# Reshaping an antibody against muconolactone Delta-isomerase

Target, muconolactone Delta-isomerase from Actinomycetes: MEFLVHIEVNWPPDGDPDERRRLAEAEMARGKELAQAGLMKRLWRIPGRWANWGLWEAPDATALHDAVASLPLWPWMTVEVHPVAVHPNDPPGYMS

Starting antibody Fv, numbered sequentially along each chain: VH: EVQLVESGGGLVQPGGSLRLSCAASGFTSSTIVAHWVRQAPGKGLEWVAVVYRDESSANYADSVKGRFTISADTSKNTAYLQMNSLRAEDTAVYYCSRAELSILFYFTYWGQGTLVTVSS VL: DIQMTQSPSSLSASVGDRVTITCRASQDILLYLAWYQQKPGKAPKLLIYSADKLQSGVPSRFSGSRSGTDFTLTISSLQPEDFATYYCQQRNVIKSLWTFGQGTKVEIK

The predicted pose of the binder on its target:
């Protein structure tokens, strides 16, 4: 199943900057691993925000949730999940 | 029922090569990350290698880097460990393991293990 | 590199005892720690993941906890089938490495 996932990171203004840097580094490494495993297919930066849209693939909603919740910055994330289905007008070759 | 079955273990001389296989069955998803974990006789567990779904992505423990190559054939649901330049310290039971998709960090499924003995 | 110090290396306890095993990480590993049980001649079995989450089918007498870089596996009332070696395992996401503790052998008196 495919999912469109919106993630925004809400880091507190008085948070420890060393912890933020360490968590951001771990987040990038974990994101790379999820992509290598085929769970995160695409990821787009939302300009001007610490936020992204992603195209994710998982067998069910529980697997998707656990994958997103495994991200190091999970405690500071606001997440929206939108399951998507096959559309007959999906243009051929755009993302293949 | 999920099953992992290792094969290809045996006796080999130092400097030799061996190829291990891990056949998987009963999995409902193809997005599973494959690992090898070894245990020398009377010793603890040591992670060896990982290969991801894209089959070109792999990583290795420093102790085997440059000598071992992990790979997978998704069409056969099988992972492999090519072991070259074997040393006496590579003697161990080799387990294949798969991480559950939702908790990719942990070794959820394990095979029975296959013994590799490296001696003169 | 992150080092895991597991203690004790072995212990003896009686049926019904509360048993505690500790893993200490050399640096912060967040919640990326698991606990495994291994019986002689068998593959390891996942008990606890994400520091404190019980794997499906594992008895509720097993629990995990975290205090900073100290992680604890607790068996609330030791049973005869709990005779085994226990390993902690951490995940270094940045270097894509997995590391086990040295193991703790639990013997029933």
């Amino acid at each position: 199943m495919e999912f469109l996932v919106h993630i925004e990171v809400n880091w507190p203004p008085d948070g420890d900057p060393d912890e933020r840097r360490r968590l951001a580094e771990a987040e990038m490494a974990r994101g790379k691993e999820l992509a290598q495993a085929g769970l995160m297919k695409r990821l787009w930066r939302i300009p001007g925000r610490w936020a992204n849209w992603g195209l994710w693939e998982a067998p069910d909603a529980t697997a998707l949730h656990d994958a997103v919740a495994s991200l190091p910055l999970w405690p500071w994330m606001t997440v929206e999940v939108h399951p998507v289905a096959v559309h007959p007008n999906d243009p051929p070759g755009y993302m293949s | 029922e999920v099953q992992l079955v290792e094969s290809g273990g045996g006796l080999v001389q130092p400097g030799g090569s061996l190829r291990l296989s891990c056949a998987a069955s009963g999995f409902t998803s193809s997005t599973i990350v494959a690992h090898w974990v070894r245990q020398a006789p009377g010793k603890g567990l040591e992670w060896v290698a990982v290969v991801y779904r894209d089959e070109s992505s792999a990583n290795y423990a420093d102790s085997v880097k440059g000598r071992f190559t992990i790979s997978a054939d998704t069409s056969k649901n099988t992972a492999y460990l090519q072991m070259n330049s074997l040393r006496a310290e590579d003697t161990a039971v080799y387990y294949c393991s798969r991480a559950e998709l939702s908790i990719l960090f942990y070794f959820t499924y394990w095979g029975q293990g296959t013994l590799v003995t490296v001696s003169s | 590199d992150i080092q895991m110090t597991q203690s004790p290396s072995s212990l003896s306890a009686s049926v019904g005892d509360r048993v505690t095993i500790t893993c200490r990480a050399s640096q912060d590993i967040l919640l990326y720690l698991a606990w495994y049980q291994q019986k002689p001649g068998k593959a390891p079995k996942l008990l606890i993941y994400s520091a404190d989450k019980l794997q499906s089918g594992v008895p509720s007498r097993f629990s995990g906890s975290r205090s900073g870089t100290d992680f604890t596996l607790t068996i609330s009332s030791l049973q005869p089938e709990d005779f085994a070696t226990y390993y902690c395992q951490q995940r270094n996401v940045i270097k894509s490495l997995w590391t086990f503790g040295q193991g703790t052998k639990v013997e029933i008196k």

All structures and binding outcomes here are predictions, untested by experiment.

## Mutant 1

Problem: Heavy-chain Y52 hydrogen-bonds to target E33 and lies against E33 and Q36; light-chain R91 forms a salt bridge with target E33. How would binding shift with heavy-chain Y52W + light-chain R91H?

Solution: It would probably strengthen, and this mutant becomes the reference, the best design so far and the base for further replacements. W52 loses the hydrogen bond but extends its packing to target A37, while light-chain H91 and S96 hydrogen-bond to target E33. Broader packing and new polar partners may together outweigh the lost bonds.

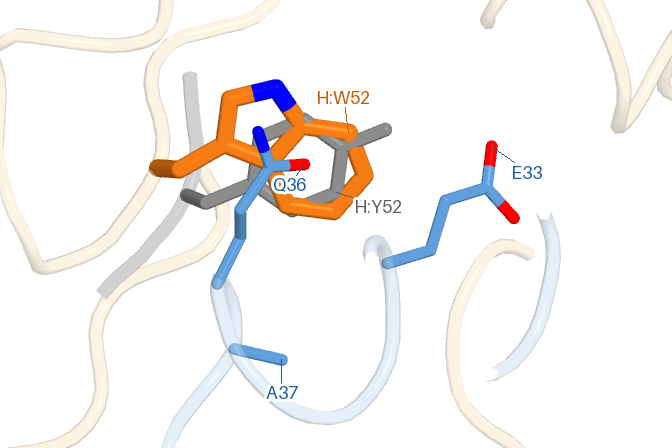
Heavy-chain Y52W beside target E33, Q36 and A37, with the old side chain gray, the new one orange and target residues blue. In every panel, a dashed line is a polar contact in that particular model; some don't hold up in repeat predictions, and the text doesn't count them.

## Mutant 2

Problem: Heavy-chain I32 has no lasting target contact. Does the I32V mutant hold on more tightly?

Solution: Seemingly not; its predicted grip stays similar, and the reference stands. Valine also makes no lasting contact, so the missing carbon probably matters little.

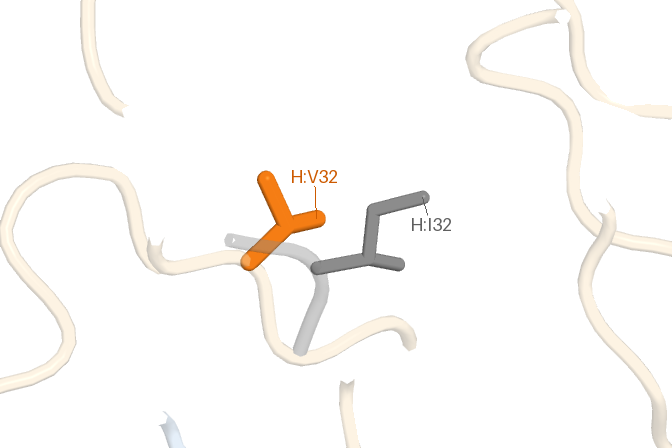
Heavy-chain I32V, with no target residue near enough to draw.

## Mutant 3

Problem: Heavy-chain R53 shares a backbone hydrogen bond with target Q36, and light-chain H91 touches and hydrogen-bonds to target E33. Evaluate heavy-chain R53Y + light-chain H91Y.

Solution: It probably underperforms the reference by far. No reliable complex is predicted, so contacts cannot explain why. Tyrosine might crowd target E33, but either replacement could be responsible.

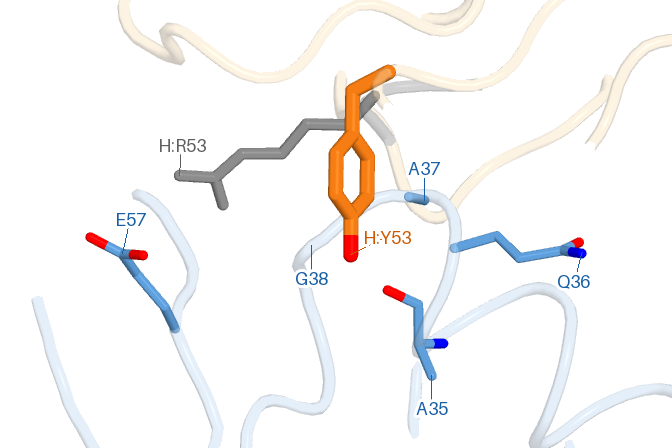
Heavy-chain R53Y overlaid on the reference pose, near target Q36, G38 and E57.

## Mutant 4

Problem: Heavy-chain W52 covers target E33, Q36 and A37; light-chain V93 touches target A26, A29 and R30. Does binding get worse or better with heavy-chain W52S + light-chain V93E?

Solution: Much worse, most likely, with no dependable placement on the target. Removing a large ring and putting a charge beside alanines could each spoil packing along this helix.

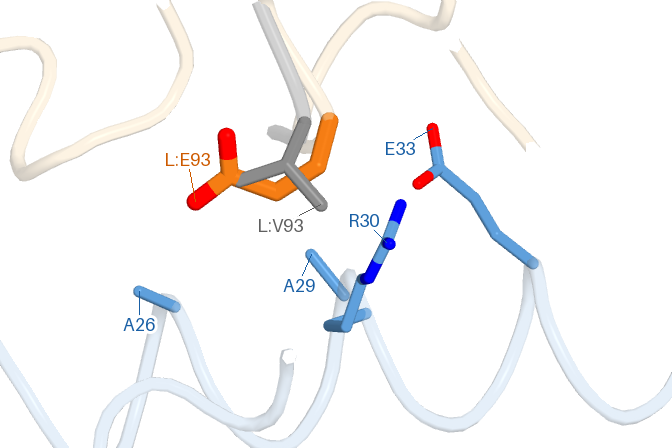
Light-chain V93E near target A26, A29, R30 and E33.

## Mutant 5

Problem: Light-chain L30 rests against target L23 and P72. Will L30E let the binder engage more strongly?

Solution: No, less strongly, by prediction. Glutamate trades that packing for a salt bridge with target R22, apparently too little compensation for leaving a nonpolar patch.

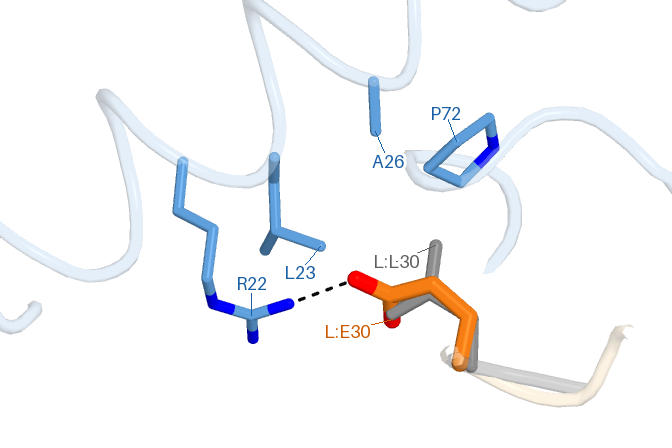
Light-chain L30E near target R22, L23 and P72.

## Mutant 6

Problem: Heavy-chain V33 touches target A37, heavy-chain R53 bonds to the backbone of target Q36, and light-chain V93 meets target A26, A29 and R30. How would binding shift with heavy-chain V33F + R53Y + light-chain V93I?

Solution: It would likely weaken sharply, and no trustworthy complex emerges. Enlarging the valines may crowd the target helix, though R53Y, shared with mutant 3, is also suspect.

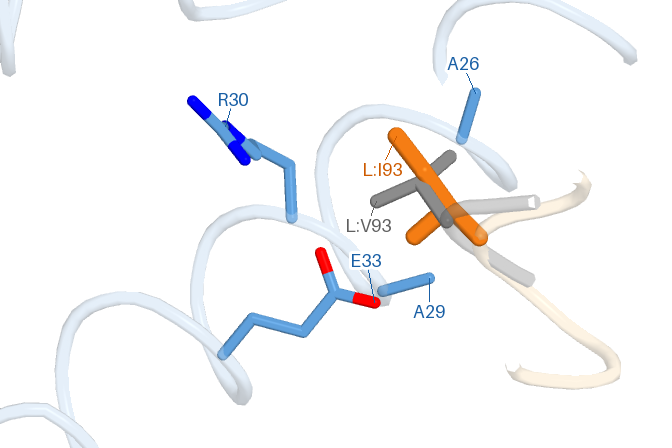
Light-chain V93I near target A26, A29, R30 and E33.

## Mutant 7

Problem: Heavy-chain L101 touches target P59, and heavy-chain F105 lies against target R30 and E33. Does the L101F + F105N mutant hold on more tightly?

Solution: Seemingly not; its predicted grip loosens greatly, leaving its position uncertain. Added bulk at 101 or lost ring packing at 105 could unsettle this version of CDR-H3, the third heavy-chain binding loop.

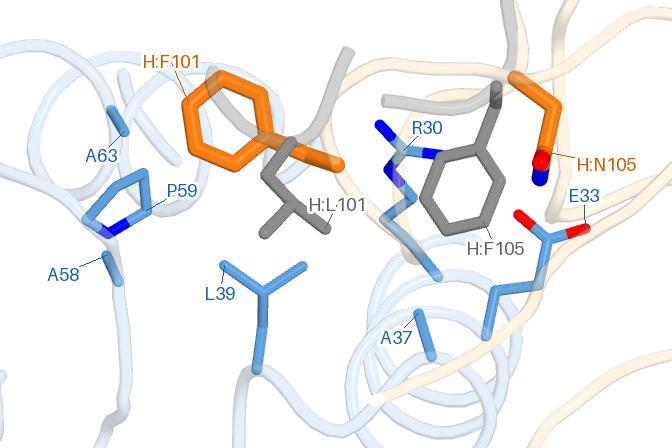
Heavy-chain L101F + F105N overlaid on the reference pose, near target R30, E33 and P59.

## Mutant 8

Problem: Heavy-chain T31 grazes target A37, and light-chain L30 contacts target L23 and P72. Evaluate heavy-chain T31A + light-chain L30R.

Solution: It probably underperforms the reference. The alanine only brushes target A37 and L39, the arginine keeps just faint contact with target L23, and light-chain I94 loses target E25. Alongside mutant 5, this suggests that neither charge suits light-chain position 30, although T31A may contribute.

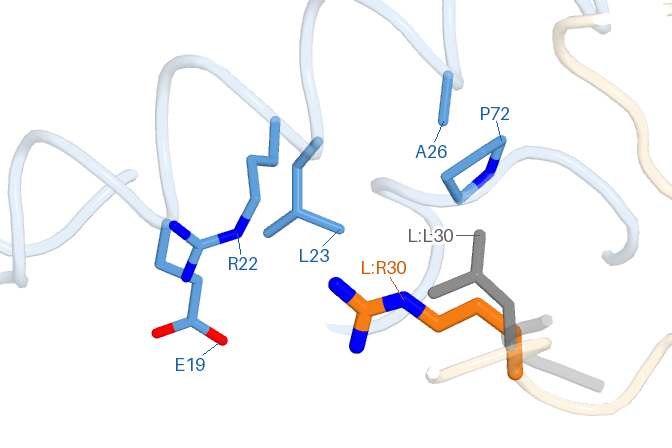
Light-chain L30R near target R22, L23 and P72.

## Mutant 9

Problem: The ring of heavy-chain F105 rests on target R30 and E33. Does binding get worse or better with F105S?

Solution: Much worse, most likely, and no convincing bound arrangement is found. With the surrounding loop as it stands, the ring seems to supply packing that serine cannot.

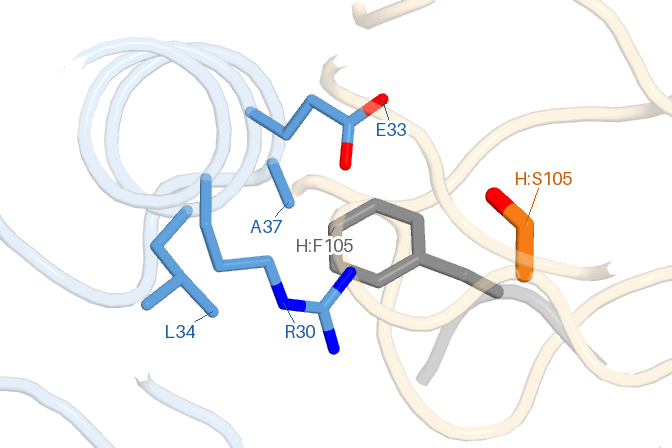
Heavy-chain F105S overlaid on the reference pose, near target R30, E33 and L34.

## Mutant 10

Problem: Heavy-chain T31 brushes target A37, heavy-chain F105 contacts target R30 and E33, and light-chain I94 touches target E25 and A26. Will heavy-chain T31I + F105T + light-chain I94V let the binder engage more strongly?

Solution: No, far weaker binding is predicted, without a reliable complex. Losing the ring may hurt as in mutant 9, but the replacements cannot be separated.

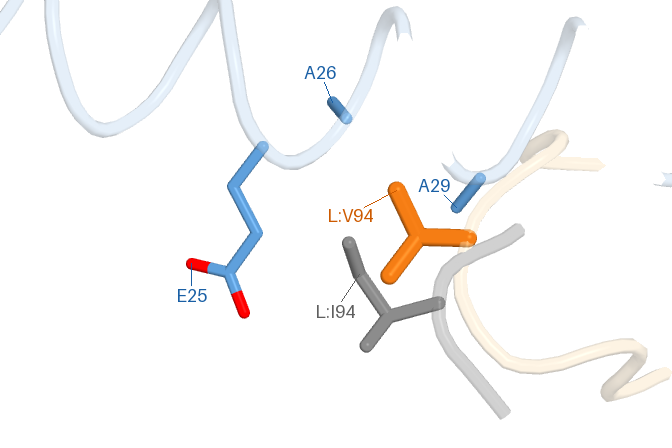
Light-chain I94V overlaid on the reference pose, near target E25, A26 and A29.

## Mutant 11

Problem: Light-chain Y32 hydrogen-bonds to the backbone of target S70. How would binding shift if the binder took on Y32F?

Solution: It would likely weaken. Phenylalanine lies against target R30 and P72 but cannot make that bond. Since only the hydroxyl is removed, its hydrogen bond probably helps anchor the loop.

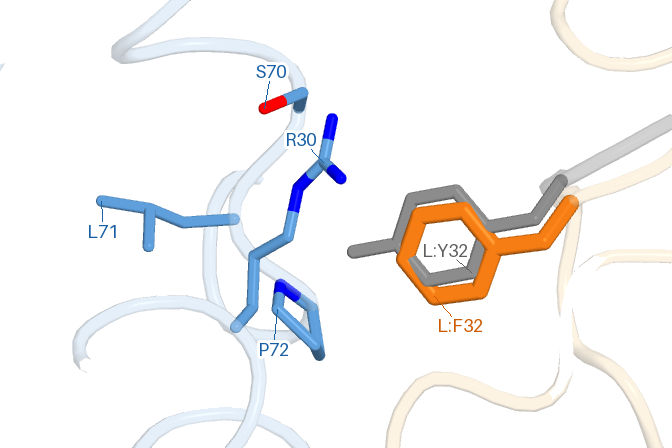
Light-chain Y32F near target R30, S70 and P72.

## Mutant 12

Problem: Heavy-chain F105 touches target R30 and E33, light-chain Y32 bonds to target S70, and light-chain V93 meets target A26, A29 and R30. Does heavy-chain F105L + light-chain Y32E + V93T hold on more tightly?

Solution: Seemingly not; its modelled grip loosens. Target R30 receives packing from the leucine, a salt bridge from the glutamate and a hydrogen bond from the threonine. However, the binder shifts, the bond to target S70 disappears, and light-chain L30 leaves target P72. These losses plausibly outweigh the new polar contacts.

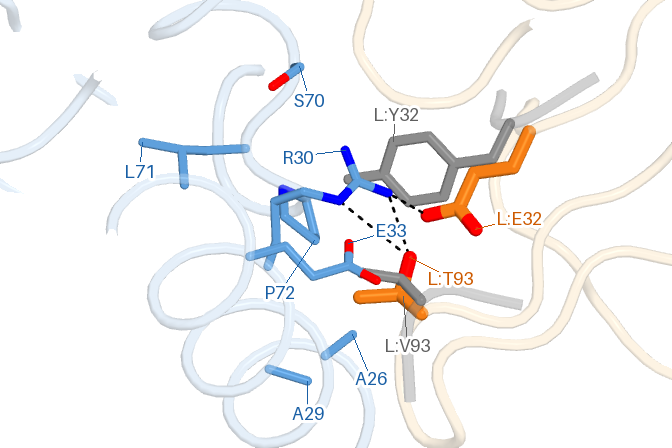
Light-chain Y32E + V93T near target A29, R30, S70 and P72.

## Mutant 13

Problem: Heavy-chain L101, S102 and L104 touch target P59, A63 and L39, respectively. Evaluate L101I + S102R + L104I.

Solution: It probably outperforms the reference, and takes its place. The isoleucines keep the leucines' partners, while R102 lies along target T62 and A63 and forms a salt bridge with target D66. A long, positive side chain reaching that acid is a plausible cause, although the isoleucines could also help by reshaping the loop.

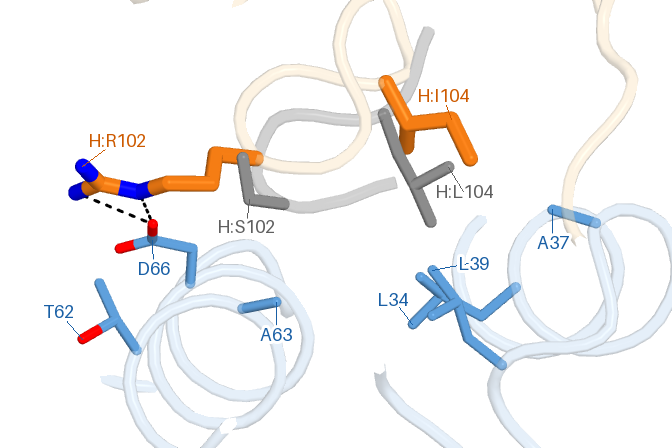
Heavy-chain S102R + L104I near target L39, T62, A63 and D66.

## Mutant 14

Problem: Heavy-chain F105 contacts target R30, E33 and L34. Does binding get worse or better with F105S in this reference?

Solution: Better, most likely, and this becomes the reference. Serine hydrogen-bonds to target R30. Heavy-chain I104 moves from target L39 to R30 and E33, while heavy-chain I101 picks up target L39. Heavy-chain R53 and R102 lose packing with target A37 and T62, respectively.

The same replacement fares very poorly in mutant 9, which lacks only the replacements of mutant 13. The revised loop apparently lets I104 take over the ring's packing role.

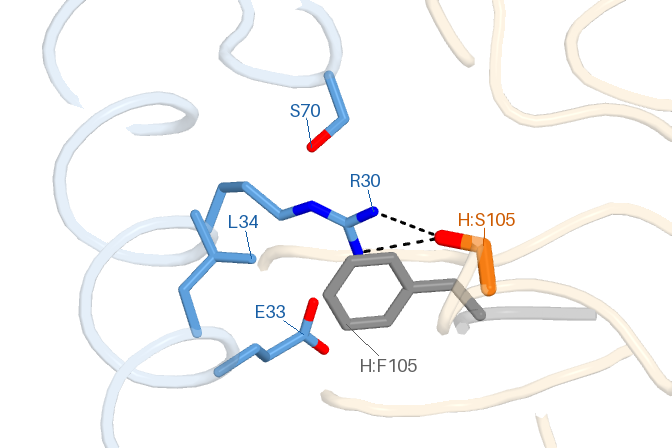
Heavy-chain F105S near target R30, E33, L34 and S70.

## Mutant 15

Problem: In the light chain, D28 forms a salt bridge with target R22, Y32 touches target R30 and bonds to target S70, and S96 hydrogen-bonds to target E33. Will D28N + Y32L + S96L let the binder engage more strongly?

Solution: No, much weaker binding is expected, and the placement is unreliable. Each replacement removes a charge or hydroxyl used at the interface, so any could contribute.

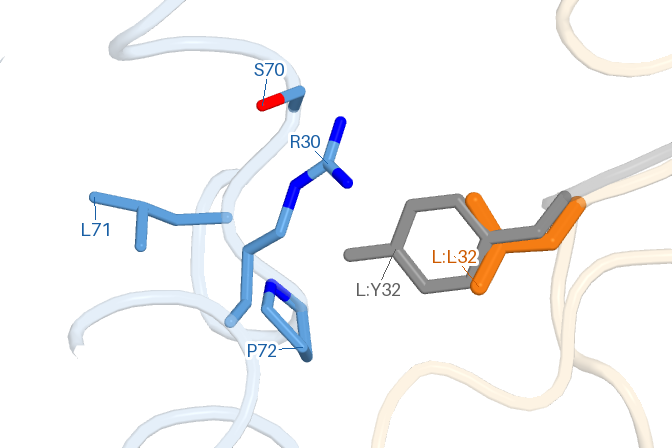
Light-chain Y32L overlaid on the reference pose, near target R30, S70 and P72.

## Mutant 16

Problem: Heavy-chain S57 touches and hydrogen-bonds to target Q36; light-chain V93 rests on target A26 and R30. How would binding shift with heavy-chain S57Q + light-chain V93Y?

Solution: It would likely weaken greatly. Glutamine preserves serine's contacts, but tyrosine keeps only target A26, and light-chain I94 loses target E25 and A26. The bulky ring may lever its neighbor off the helix.

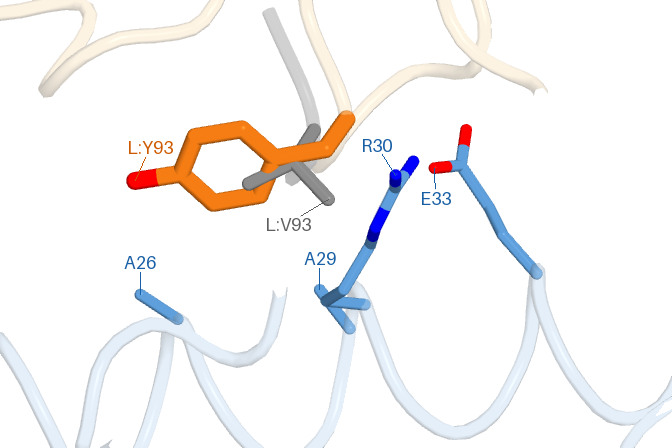
Light-chain V93Y near target A26, A29, R30 and E33.

## Mutant 17

Problem: Heavy-chain S56 has no persistent target contact, and heavy-chain S105 hydrogen-bonds to target R30. Does the S56D + S105T mutant hold on more tightly?

Solution: Seemingly not; its predicted grip loosens. Aspartate finds no lasting partner, and threonine keeps the bond. Heavy-chain I104 gains target L39 and light-chain Y32 gains target P72, but light-chain S96 loses its hydrogen bond to target E33. The extra methyl may disturb that region, though the added charge could also matter.

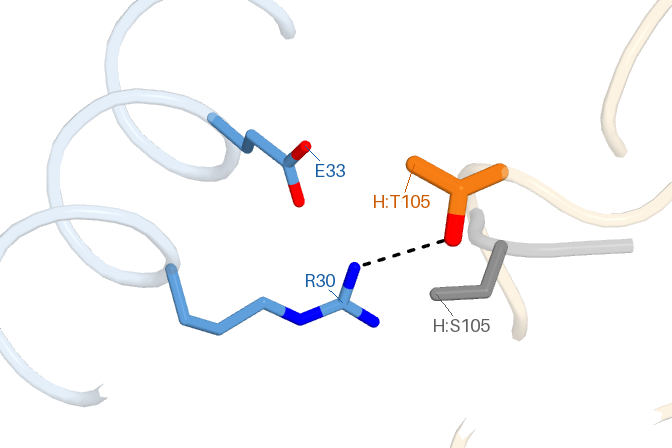
Heavy-chain S105T near target R30 and E33.

## Mutant 18

Problem: Heavy-chain W52 covers target E33, Q36 and A37; light-chain V93 touches target A26 and R30. Evaluate heavy-chain W52Y + light-chain V93Y.

Solution: It probably underperforms the reference by far. Y52 keeps the packing and adds a hydrogen bond to target E33, and Y93 additionally reaches target A29 and P72. Yet light-chain I94 slides from target E25 and A26 to A29, and light-chain S96 loses its bond to target E33. As in mutant 16, tyrosine at 93 may displace its loop, though it is never tested alone.

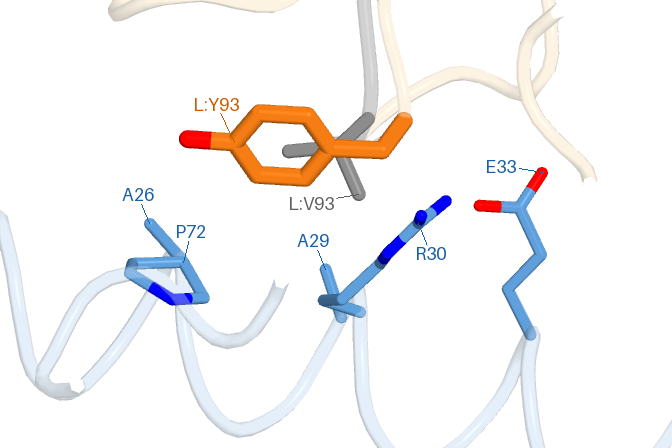
Light-chain V93Y near target A26, A29, R30 and P72.

## The resulting design

Mutant 14 is the best overall, predicted to bind far better than the start. It carries heavy-chain Y52W + L101I + S102R + L104I + F105S + light-chain R91H.

Final sequence: VH: EVQLVESGGGLVQPGGSLRLSCAASGFTSSTIVAHWVRQAPGKGLEWVAVVWRDESSANYADSVKGRFTISADTSKNTAYLQMNSLRAEDTAVYYCSRAEIRIISYFTYWGQGTLVTVSS VL: DIQMTQSPSSLSASVGDRVTITCRASQDILLYLAWYQQKPGKAPKLLIYSADKLQSGVPSRFSGSRSGTDFTLTISSLQPEDFATYYCQQHNVIKSLWTFGQGTKVEIK

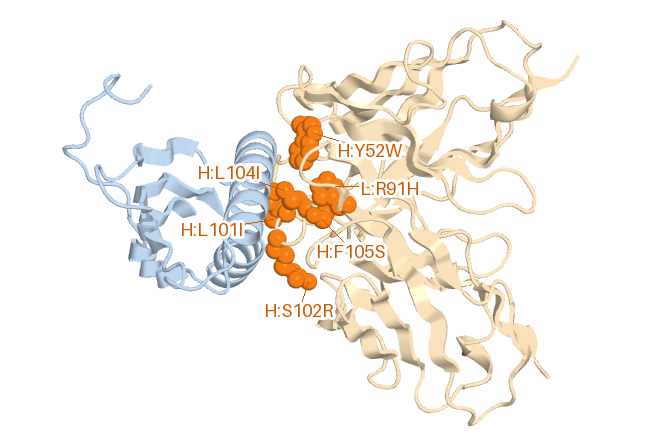
The whole final complex, with the target pale blue, the binder pale orange and side chains that differ from the start as orange spheres.

## What this target wants

The predictions favor close packing along the target helix spanning R22 to A37. In the heavy chain, that means a broad ring at 52, valine at 33 and isoleucine at 104; in the light chain, compact V93 beside I94. Nonpolar heavy-chain I101 covers target L39 and P59, and light-chain L30 covers target P72.

The favored polar contacts join light-chain H91 and S96 to target E33, the light-chain Y32 hydroxyl to the backbone of target S70, and heavy-chain S57 and the R53 backbone to target Q36. Salt bridges pair heavy-chain R102 with target D66 and light-chain D28 with target R22. Heavy-chain S105 bonds to target R30, but is favored only in the loop carrying I101, R102 and I104.

The predictions disfavor charge at light-chain 30 and loss of the hydroxyl at light-chain 32. Less certainly, because they appear only in combinations, bulk or charge at light-chain 93 and tyrosine at heavy-chain 53 are also best avoided.